# Reading an antibody interface with a sulfite reductase domain

The target is the flavodoxin-like domain of the sulfite reductase [NADPH] flavoprotein alpha-component from Thiocapsa roseopersicina: ITILFGSQTGNAKAVAEQLGARASEQGMDARVISMGDFNPRKLSKEQWVLIVVSTHGEGEPPENAYALHAFIQDQGAGRLEQLPFAVLGLGDSSYEHFCRTAVDFDRRLAELGAQRILPLQCCALDYRSDTERWSSDAL

The starting antibody Fv is: VH: QVQLVQSGAEVKKPGASVKVSCKAFGYTFTNHNIHWVRQAPGQGLEWVGWIAPLVGKTNYAQKFQGRVTMTRDTSISTAYMELSRLRSDDTAVYYCARNGEAILGDDIWGQGTMVTVSS VL: DIQMTQSPSSVSASVGDRVTIACRASESVIDYLNWYQQRPGKAPQLLIYAASNLQSGVPSRFSGSGSGTDFTLTINSLQPEDFATYYCQQLLQLPFTFGGGTKLEIK

Co-folded model of the target and the binder:
Amino acid sequence: ITILFGSQTGNAKAVAEQLGARASEQGMDARVISMGDFNPRKLSKEQWVLIVVSTHGEGEPPENAYALHAFIQDQGAGRLEQLPFAVLGLGDSSYEHFCRTAVDFDRRLAELGAQRILPLQCCALDYRSDTERWSSDAL
Amino acid sequence: QVQLVQSGAEVKKPGASVKVSCKAFGYTFTNHNIHWVRQAPGQGLEWVGWIAPLVGKTNYAQKFQGRVTMTRDTSISTAYMELSRLRSDDTAVYYCARNGEAILGDDIWGQGTMVTVSS
Amino acid sequence: DIQMTQSPSSVSASVGDRVTIACRASESVIDYLNWYQQRPGKAPQLLIYAASNLQSGVPSRFSGSGSGTDFTLTINSLQPEDFATYYCQQLLQLPFTFGGGTKLEIK
Repeated sequence: ITILFGSQTGNAKAVAEQLGARASEQGMDARVISMGDFNPRKLSKEQWVLIVVSTHGEGEPPENAYALHAFIQDQGAGRLEQLPFAVLGLGDSSYEHFCRTAVDFDRRLAELGAQRILPLQCCALDYRSDTERWSSDAL
Repeated sequence: QVQLVQSGAEVKKPGASVKVSCKAFGYTFTNHNIHWVRQAPGQGLEWVGWIAPLVGKTNYAQKFQGRVTMTRDTSISTAYMELSRLRSDDTAVYYCARNGEAILGDDIWGQGTMVTVSS
Repeated sequence: DIQMTQSPSSVSASVGDRVTIACRASESVIDYLNWYQQRPGKAPQLLIYAASNLQSGVPSRFSGSGSGTDFTLTINSLQPEDFATYYCQQLLQLPFTFGGGTKLEIK
């Protein structure tokens, strides 16, 4: 399992690290990688991807998610068939588009042929119980 | 031609189990989730659960948790739904539906399987 | 669970009429909302996905709008084949709940 995180303030990173620890406790081979350190062209080589991403400001991705976000939005992005995925979004619900980056990932990965294994979860400021439940369901 | 073909109607007694099959044609079975939806006579649609056939991961509506098992056999492109400890209010038409590549679309539905539970 | 409330539960209309059907979610589903048509004795068929996108092969007289909690299906210039029950379904949060349906009858 490869867990990719996009984080501005560290919240998405912390959730991704907790998810990775839980996966390891269950005996899975889990890698937790910043989207900024991930080569987008390798996405089609993954066997199972979990996305944990925050939305910044008025609906923009965090800086470390820019490249991957742009890659999947591009019309020339390759097919991602045979790739199971799930997306967890974090944001400040006082903003109209607080989960926009996660919606973009969830929608675009499915459009490229990836197989959704769990519905998108959008979490606001009080996100601990939601992320714990999603993490349990995703594994 | 893309289609889902379901097994035939079943009549069961309370307490029994039923296993409904859903065979996929004309597309790569492991690329699309399969939803199971039921409809009691004269009633609306009720979501039962789904399976991701590539990895076999399932999610069930809480109402059916502990009584339903969804499986698949990728070698014959077939999904299954088994419902145990049947009761009369499980009488319904059970549909399988393929989740399309659009993020929200169940674009292909099986013809439905009537399951009648009577004492 | 997210409850989906459809209104009206039934509507009687004439060929050529414009019909609107409402669907309200108990909490935001963003645009993760589908509309289905079910003709008597048939399986449901997808009309609209992601609130407003017309499925391939569906006549352009069907349209969907809305986001968040309030959604509308519109049928412009009703045709005889549009007799059916219409369902909305949210696909954001498990379980993926349906509305109670709206039965469209010819006057």

The site centres on the target's Q115–L120 loop, flanked by W48, Q82 and P84 and by a helix carrying D106 and R107. H: and L: mark the antibody's heavy and light chains, and target residues have no prefix. Numbering is sequential along each chain.

All structures and binding effects here are computed, not measured. Each step makes replacements in the best design so far, called the parent, which stays the same unless stated.

## The central loop and its flanks

Step 1. Which binds more strongly, H:H32->A + H:N33->V + H:I103->W or the parent?

Result: The parent, by a wide predicted margin. In CDR-H1, valine cannot make the hydrogen bond from H:N33 to the R116 backbone. In CDR-H3, tryptophan lies against R116, whereas isoleucine meets R107. Either change could be costly; H:32 only grazes Q115 in both designs.

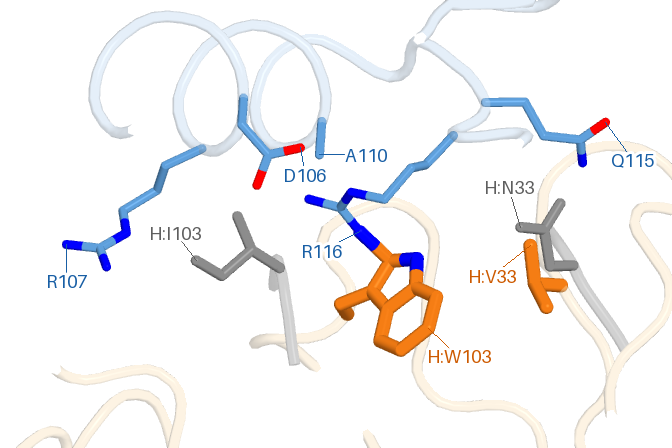
H:N33->V and H:I103->W near R107 and R116, with old side chains gray, new ones orange and target residues blue. These views use one predicted model apiece and draw its polar contacts as dashes; the discussion ignores those that don't recur across predictions.

Step 2. Does H:W50->S + H:P53->Y + L:D31->E outperform the parent?

Result: No, it is predicted to underperform slightly. Serine gives up the tryptophan's packing on R116 and L118. Tyrosine hydrogen-bonds to the Q82 and L83 backbone, and glutamate pairs with R100 as well as R107, but H:T30 and H:L54 lose their bonds to Q115. Gains and losses may nearly cancel.

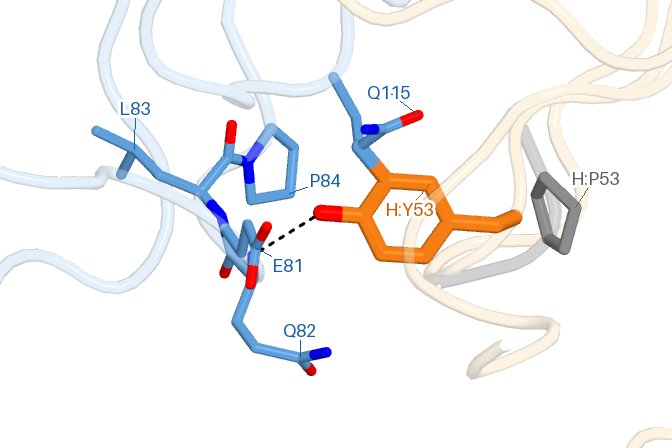
H:P53->Y beside Q82, L83 and Q115.

Step 3. What does H:L54->Q + H:V55->Y + H:I103->D do to affinity?

Result: It sharply lowers predicted affinity. In the parent, H:L54 and H:V55 cover the largely nonpolar patch around W48 and P84, while H:I103 rests on R107. More polar or bulkier groups may fit poorly, but the variant cannot be placed reliably, so its contacts are unknown.

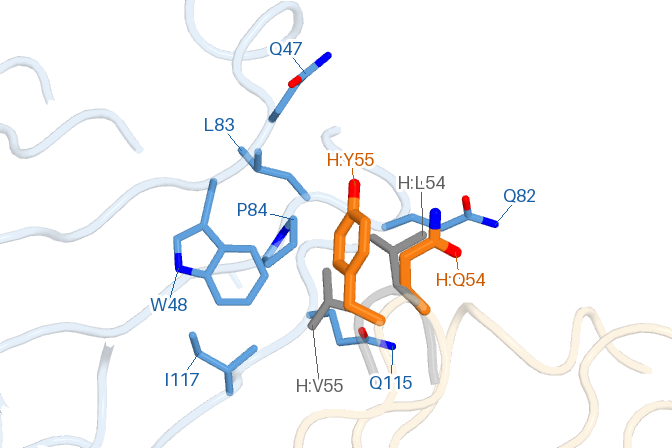
H:L54->Q and H:V55->Y with W48, Q82 and P84.

Step 4. How does H:P53->T rank against the parent?

Result: The variant is predicted to bind more strongly and becomes the parent. This CDR-H2 proline hardly reaches Q115, whereas threonine hydrogen-bonds to it. The replacement stands alone, and a small polar partner for the glutamine plausibly explains the gain.

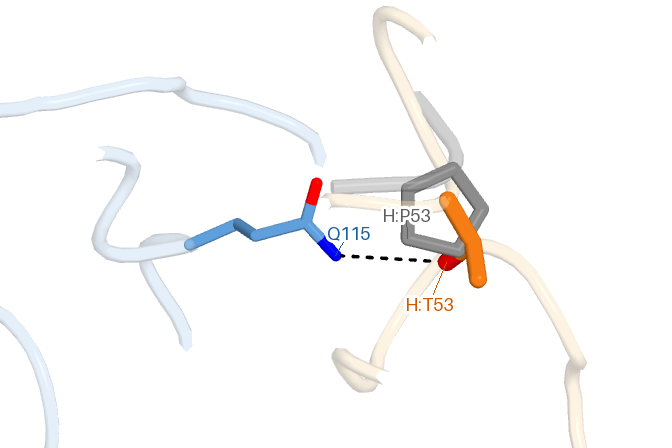
H:P53->T next to Q115.

## Around the rim of the site

Step 5. Does L:I30->W bind better than the parent?

Result: No, the prediction is that it probably underperforms. The CDR-L1 isoleucine skims V103 and C122, while tryptophan presses against both, plus F98 and C99. Across the interface, H:K57 gains contacts and H:W50 loses I117, so the added bulk may shift how the antibody sits.

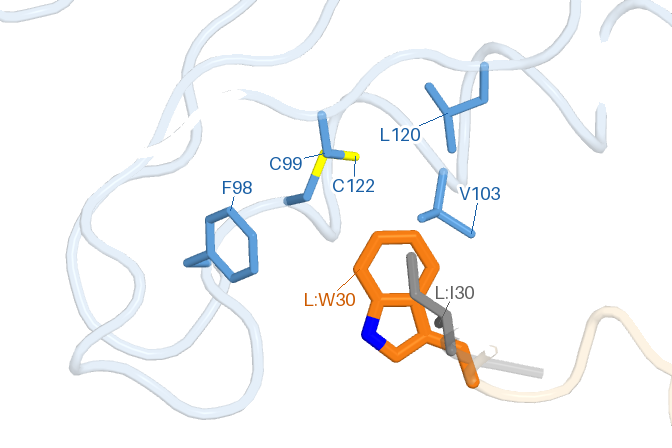
L:I30->W among F98, C99, V103 and C122.

Step 6. How does H:K57->I + H:A102->T + H:L104->S affect affinity?

Result: Predicted affinity is about unchanged. Isoleucine keeps I117 and adds W48, but gives up L118 and the lysine's hydrogen bond to the D137 backbone. In CDR-H3, threonine bonds to R116 and serine to the A110 backbone, perhaps making an even trade.

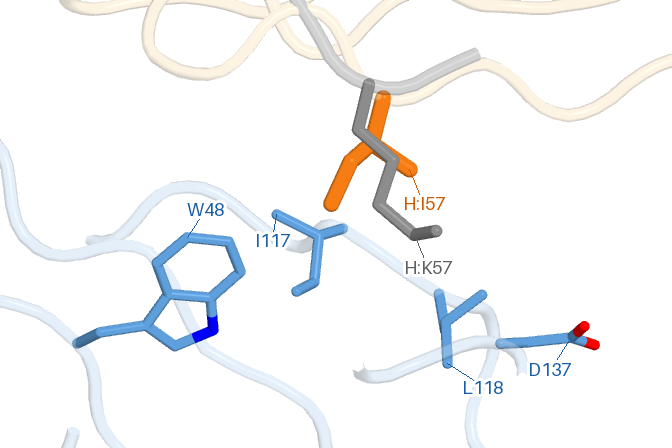
H:K57->I with W48, I117, L118 and D137.

Step 7. Which is stronger, H:L104->Y + L:L91->M or the parent?

Result: Neither; they look equivalent in the prediction. H:L104 only brushes R116, whereas tyrosine leans on R107 and hydrogen-bonds to it. L:91 has no lasting contact either way. H:I103 gains packing and H:W50 loses I117, so the contacts do not clearly explain the tie.

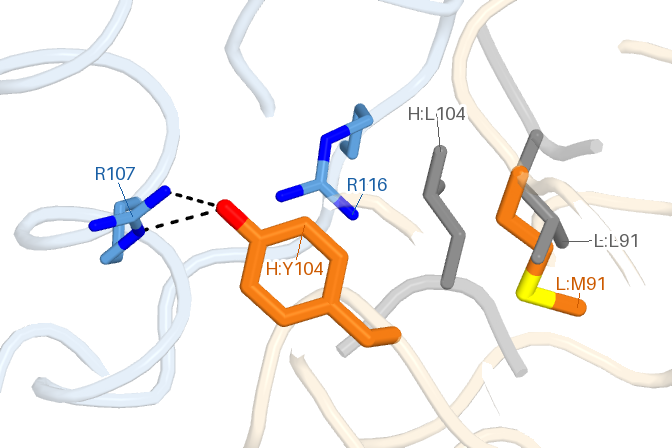
H:L104->Y and L:L91->M, shown with R107 and R116.

Step 8. Does H:N31->S + H:H32->D + L:Q55->H outperform the parent?

Result: Yes, by a slight predicted margin, and all three replacements carry forward. Serine drops a hydrogen bond to Q82, while the H:D32 backbone gains one to Q115. L:55 stays out of steady contact. H:E101 leaves both its salt-bridge partner R79 and the like-charged E81. Reduced repulsion may help, but no single replacement can take credit.

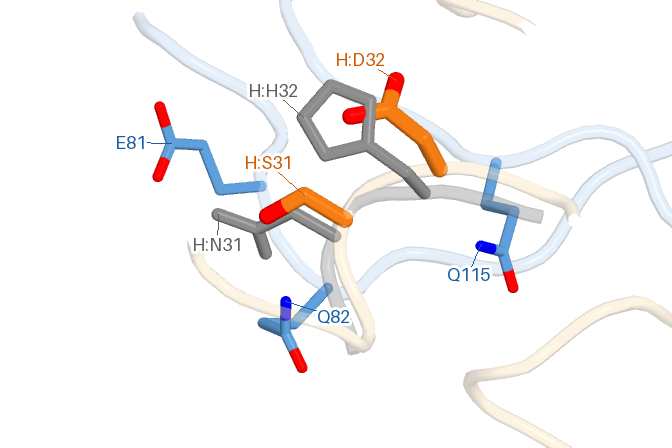
H:N31->S and H:H32->D near E81, Q82 and Q115.

## CDR-H3 and CDR-H2 along the central loop

Step 9. What happens to affinity with H:E101->L + L:I30->E?

Result: It is predicted to fall steeply. In this parent, H:E101 lies against Q115 and forms a salt bridge with R116. Leucine removes that charge, while L:E30 introduces one where the parent faces nonpolar V103 and C122. No dependable bound structure emerges to show which matters.

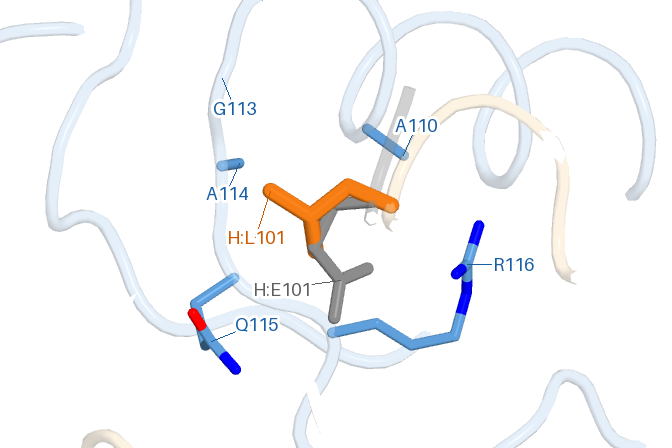
H:E101->L beside Q115 and R116.

Step 10. Which binds more tightly, H:V55->T + H:K57->I + L:L94->M or the parent?

Result: The parent is predicted to bind more tightly. Methionine keeps the leucine's contact with P119, and isoleucine again trades L118 and D137 for W48. Threonine brings a hydroxyl to W48 and P84, where burying it may be costly. CDR-H1 also loses hydrogen bonds to Q82 and Q115.

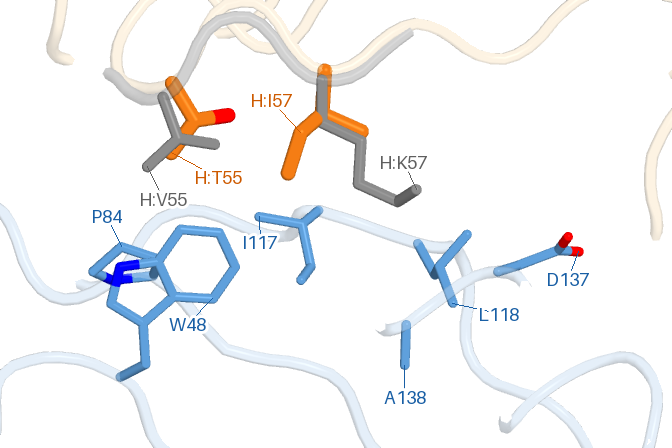
H:V55->T and H:K57->I with W48, P84, I117 and D137.

Step 11. Does H:L54->T + H:E101->Y improve on the parent?

Result: No, it is predicted to underperform. Threonine adds a hydrogen bond to Q115 but loses the leucine's hold on P84. Tyrosine still touches R116, without a salt bridge. Lost nonpolar packing may contribute, since H:W50 and H:A52 also leave I117.

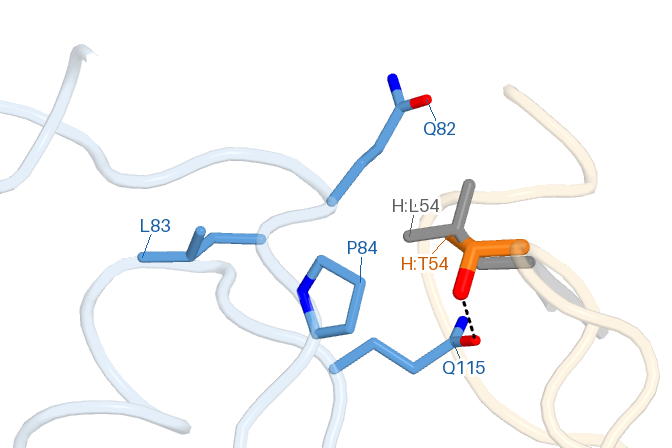
H:L54->T near Q82, P84 and Q115.

Step 12. What does H:E101->S alone do to affinity?

Result: It leaves computed affinity about the same. Serine gives up the packing on Q115 and the R116 salt bridge, and merely skirts A110, E111 and G113. The bridge therefore looks dispensable. The losses in steps 9 and 11 more likely reflect bulky hydrophobic groups here, or the accompanying replacements.

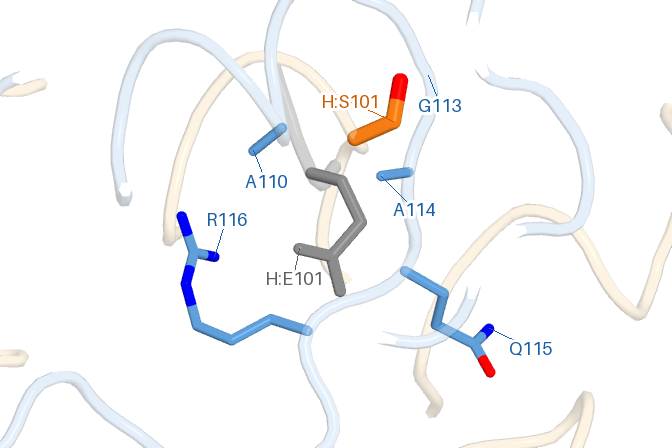
H:E101->S with A110, G113, Q115 and R116.

Step 13. Where does H:S31->N + H:E101->S rank relative to the parent?

Result: They are predicted to be about equal. Asparagine restores its hydrogen bond to Q82, and serine bonds to the A114 backbone. The R116 salt bridge and the bond from H:D32 to Q115 disappear, suggesting that these polar contacts are exchangeable.

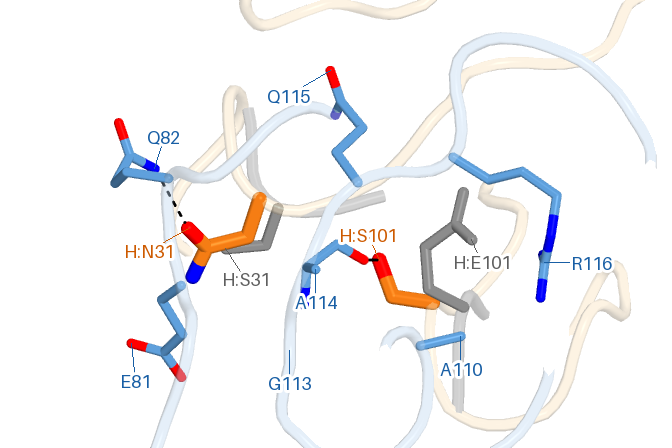
H:S31->N and H:E101->S with Q82, A114 and R116.

## Packing around R116–P119 and its neighbours

Step 14. Does H:N33->Q + H:W50->L outperform the parent?

Result: No, they are predicted to perform alike. Glutamine loses Q115 but, as another amide, preserves the bond to the R116 backbone. Leucine abandons the tryptophan's broad contact from R116 to P119. The contacts do not explain why this costs so little.

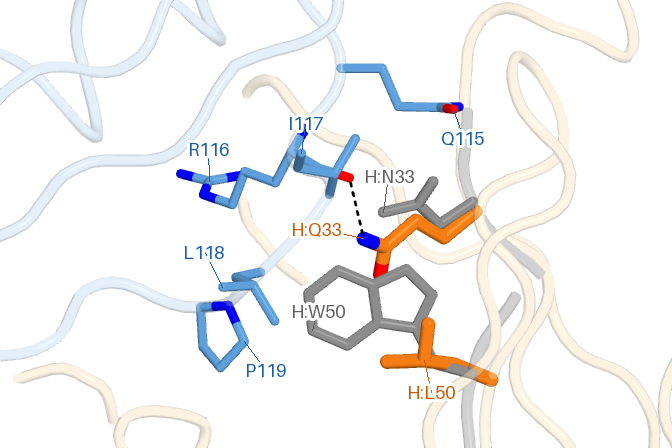
H:N33->Q and H:W50->L along Q115–P119.

Step 15. How does affinity respond to H:W50->F + L:D31->Y?

Result: Predicted affinity drops. Phenylalanine only grazes R116 and I117, and tyrosine exchanges the R107 salt bridge for packing against V103 and R107. Because step 14 tolerates losing the tryptophan, the missing charge is the likelier cause, though it is not tested alone.

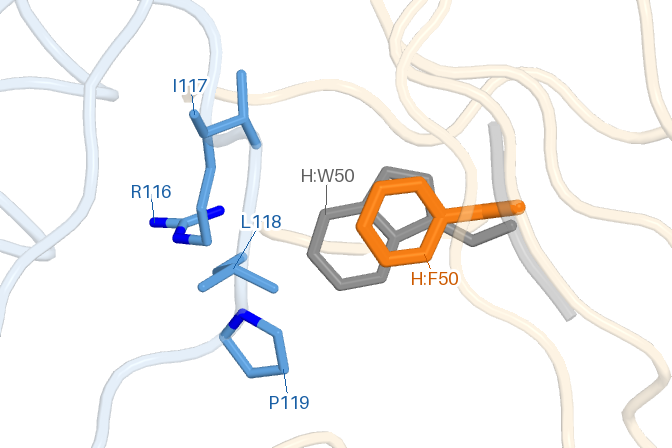
H:W50->F beside R116–P119.

Step 16. Which binds more strongly, H:L104->Y + H:G105->A or the parent?

Result: The variant is predicted to be stronger and becomes the parent. Tyrosine rests on R116, as leucine does in the preceding design, and alanine makes no lasting target contact, so contacts leave the gain unexplained. Alanine might stiffen CDR-H3, but step 7, which also has this tyrosine, differs in parent and companion replacement and cannot settle the matter.

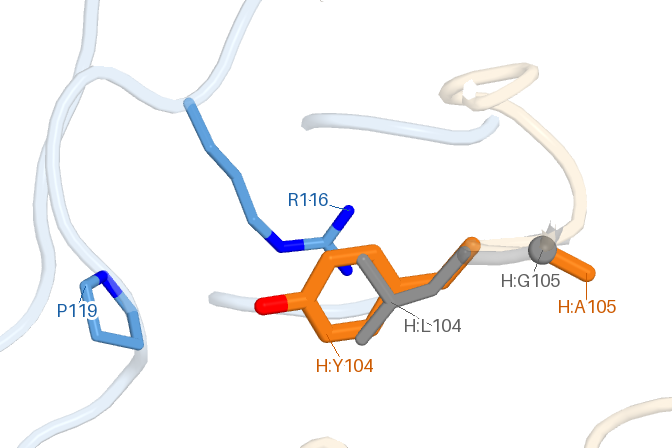
H:L104->Y and H:G105->A with R116 and P119.

Step 17. Does H:T53->L + H:V55->W + L:I30->W bind better than the parent?

Result: No, it is predicted to underperform badly. Leucine removes the threonine's hydrogen bond to Q115. H:W55 keeps P84 but trades W48 for I117, and L:W30 spreads over H97–R100 and V103. With packing on Q115 and R116 lost elsewhere, the large rings may be disturbing the central fit.

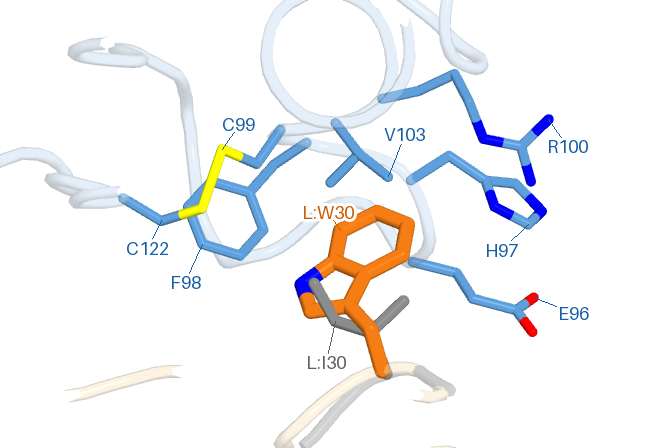
L:I30->W near H97–R100 and V103.

## The whole interface

The best design comes from step 16 and is predicted to bind far better than the start. It carries H:N31->S + H:H32->D + H:P53->T + H:L104->Y + H:G105->A + L:Q55->H.

Its sequence is: VH: QVQLVQSGAEVKKPGASVKVSCKAFGYTFTSDNIHWVRQAPGQGLEWVGWIATLVGKTNYAQKFQGRVTMTRDTSISTAYMELSRLRSDDTAVYYCARNGEAIYADDIWGQGTMVTVSS VL: DIQMTQSPSSVSASVGDRVTIACRASESVIDYLNWYQQRPGKAPQLLIYAASNLHSGVPSRFSGSGSGTDFTLTINSLQPEDFATYYCQQLLQLPFTFGGGTKLEIK

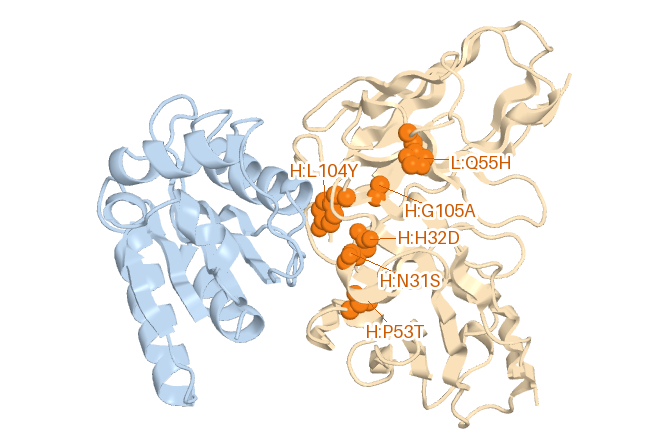
The final complex, with the target pale blue, the antibody pale orange and side chains that differ from the start as orange spheres.

The predictions favor hydrogen-bond partners for the central loop: a small polar residue at H:53 for Q115, and an amide at H:33 for the R116 backbone. The backbones of H:T30 and H:L54 also engage Q115. Only H:T53 shows its benefit in isolation.

Judging from combined replacements, they also favor moderately sized nonpolar side chains at H:54 and H:55 over P84 and W48, an acid at L:31 facing R107, and H:Y104 against R116 with alanine beside it. L:Y32 at D106, and L:L94 and L:F96 on P119, complete the light chain's share. The salt bridge from H:E101 and the packing of H:W50 appear more negotiable than they look.

The predictions argue against large rings at L:30 or H:55, polar replacements at H:54 or H:55, bulky hydrophobic groups at H:101, and tryptophan or aspartate at H:103, although most of these are seen only in combination. Extra contact at the rim seems worth little when it unsettles the fit along Q115–P119.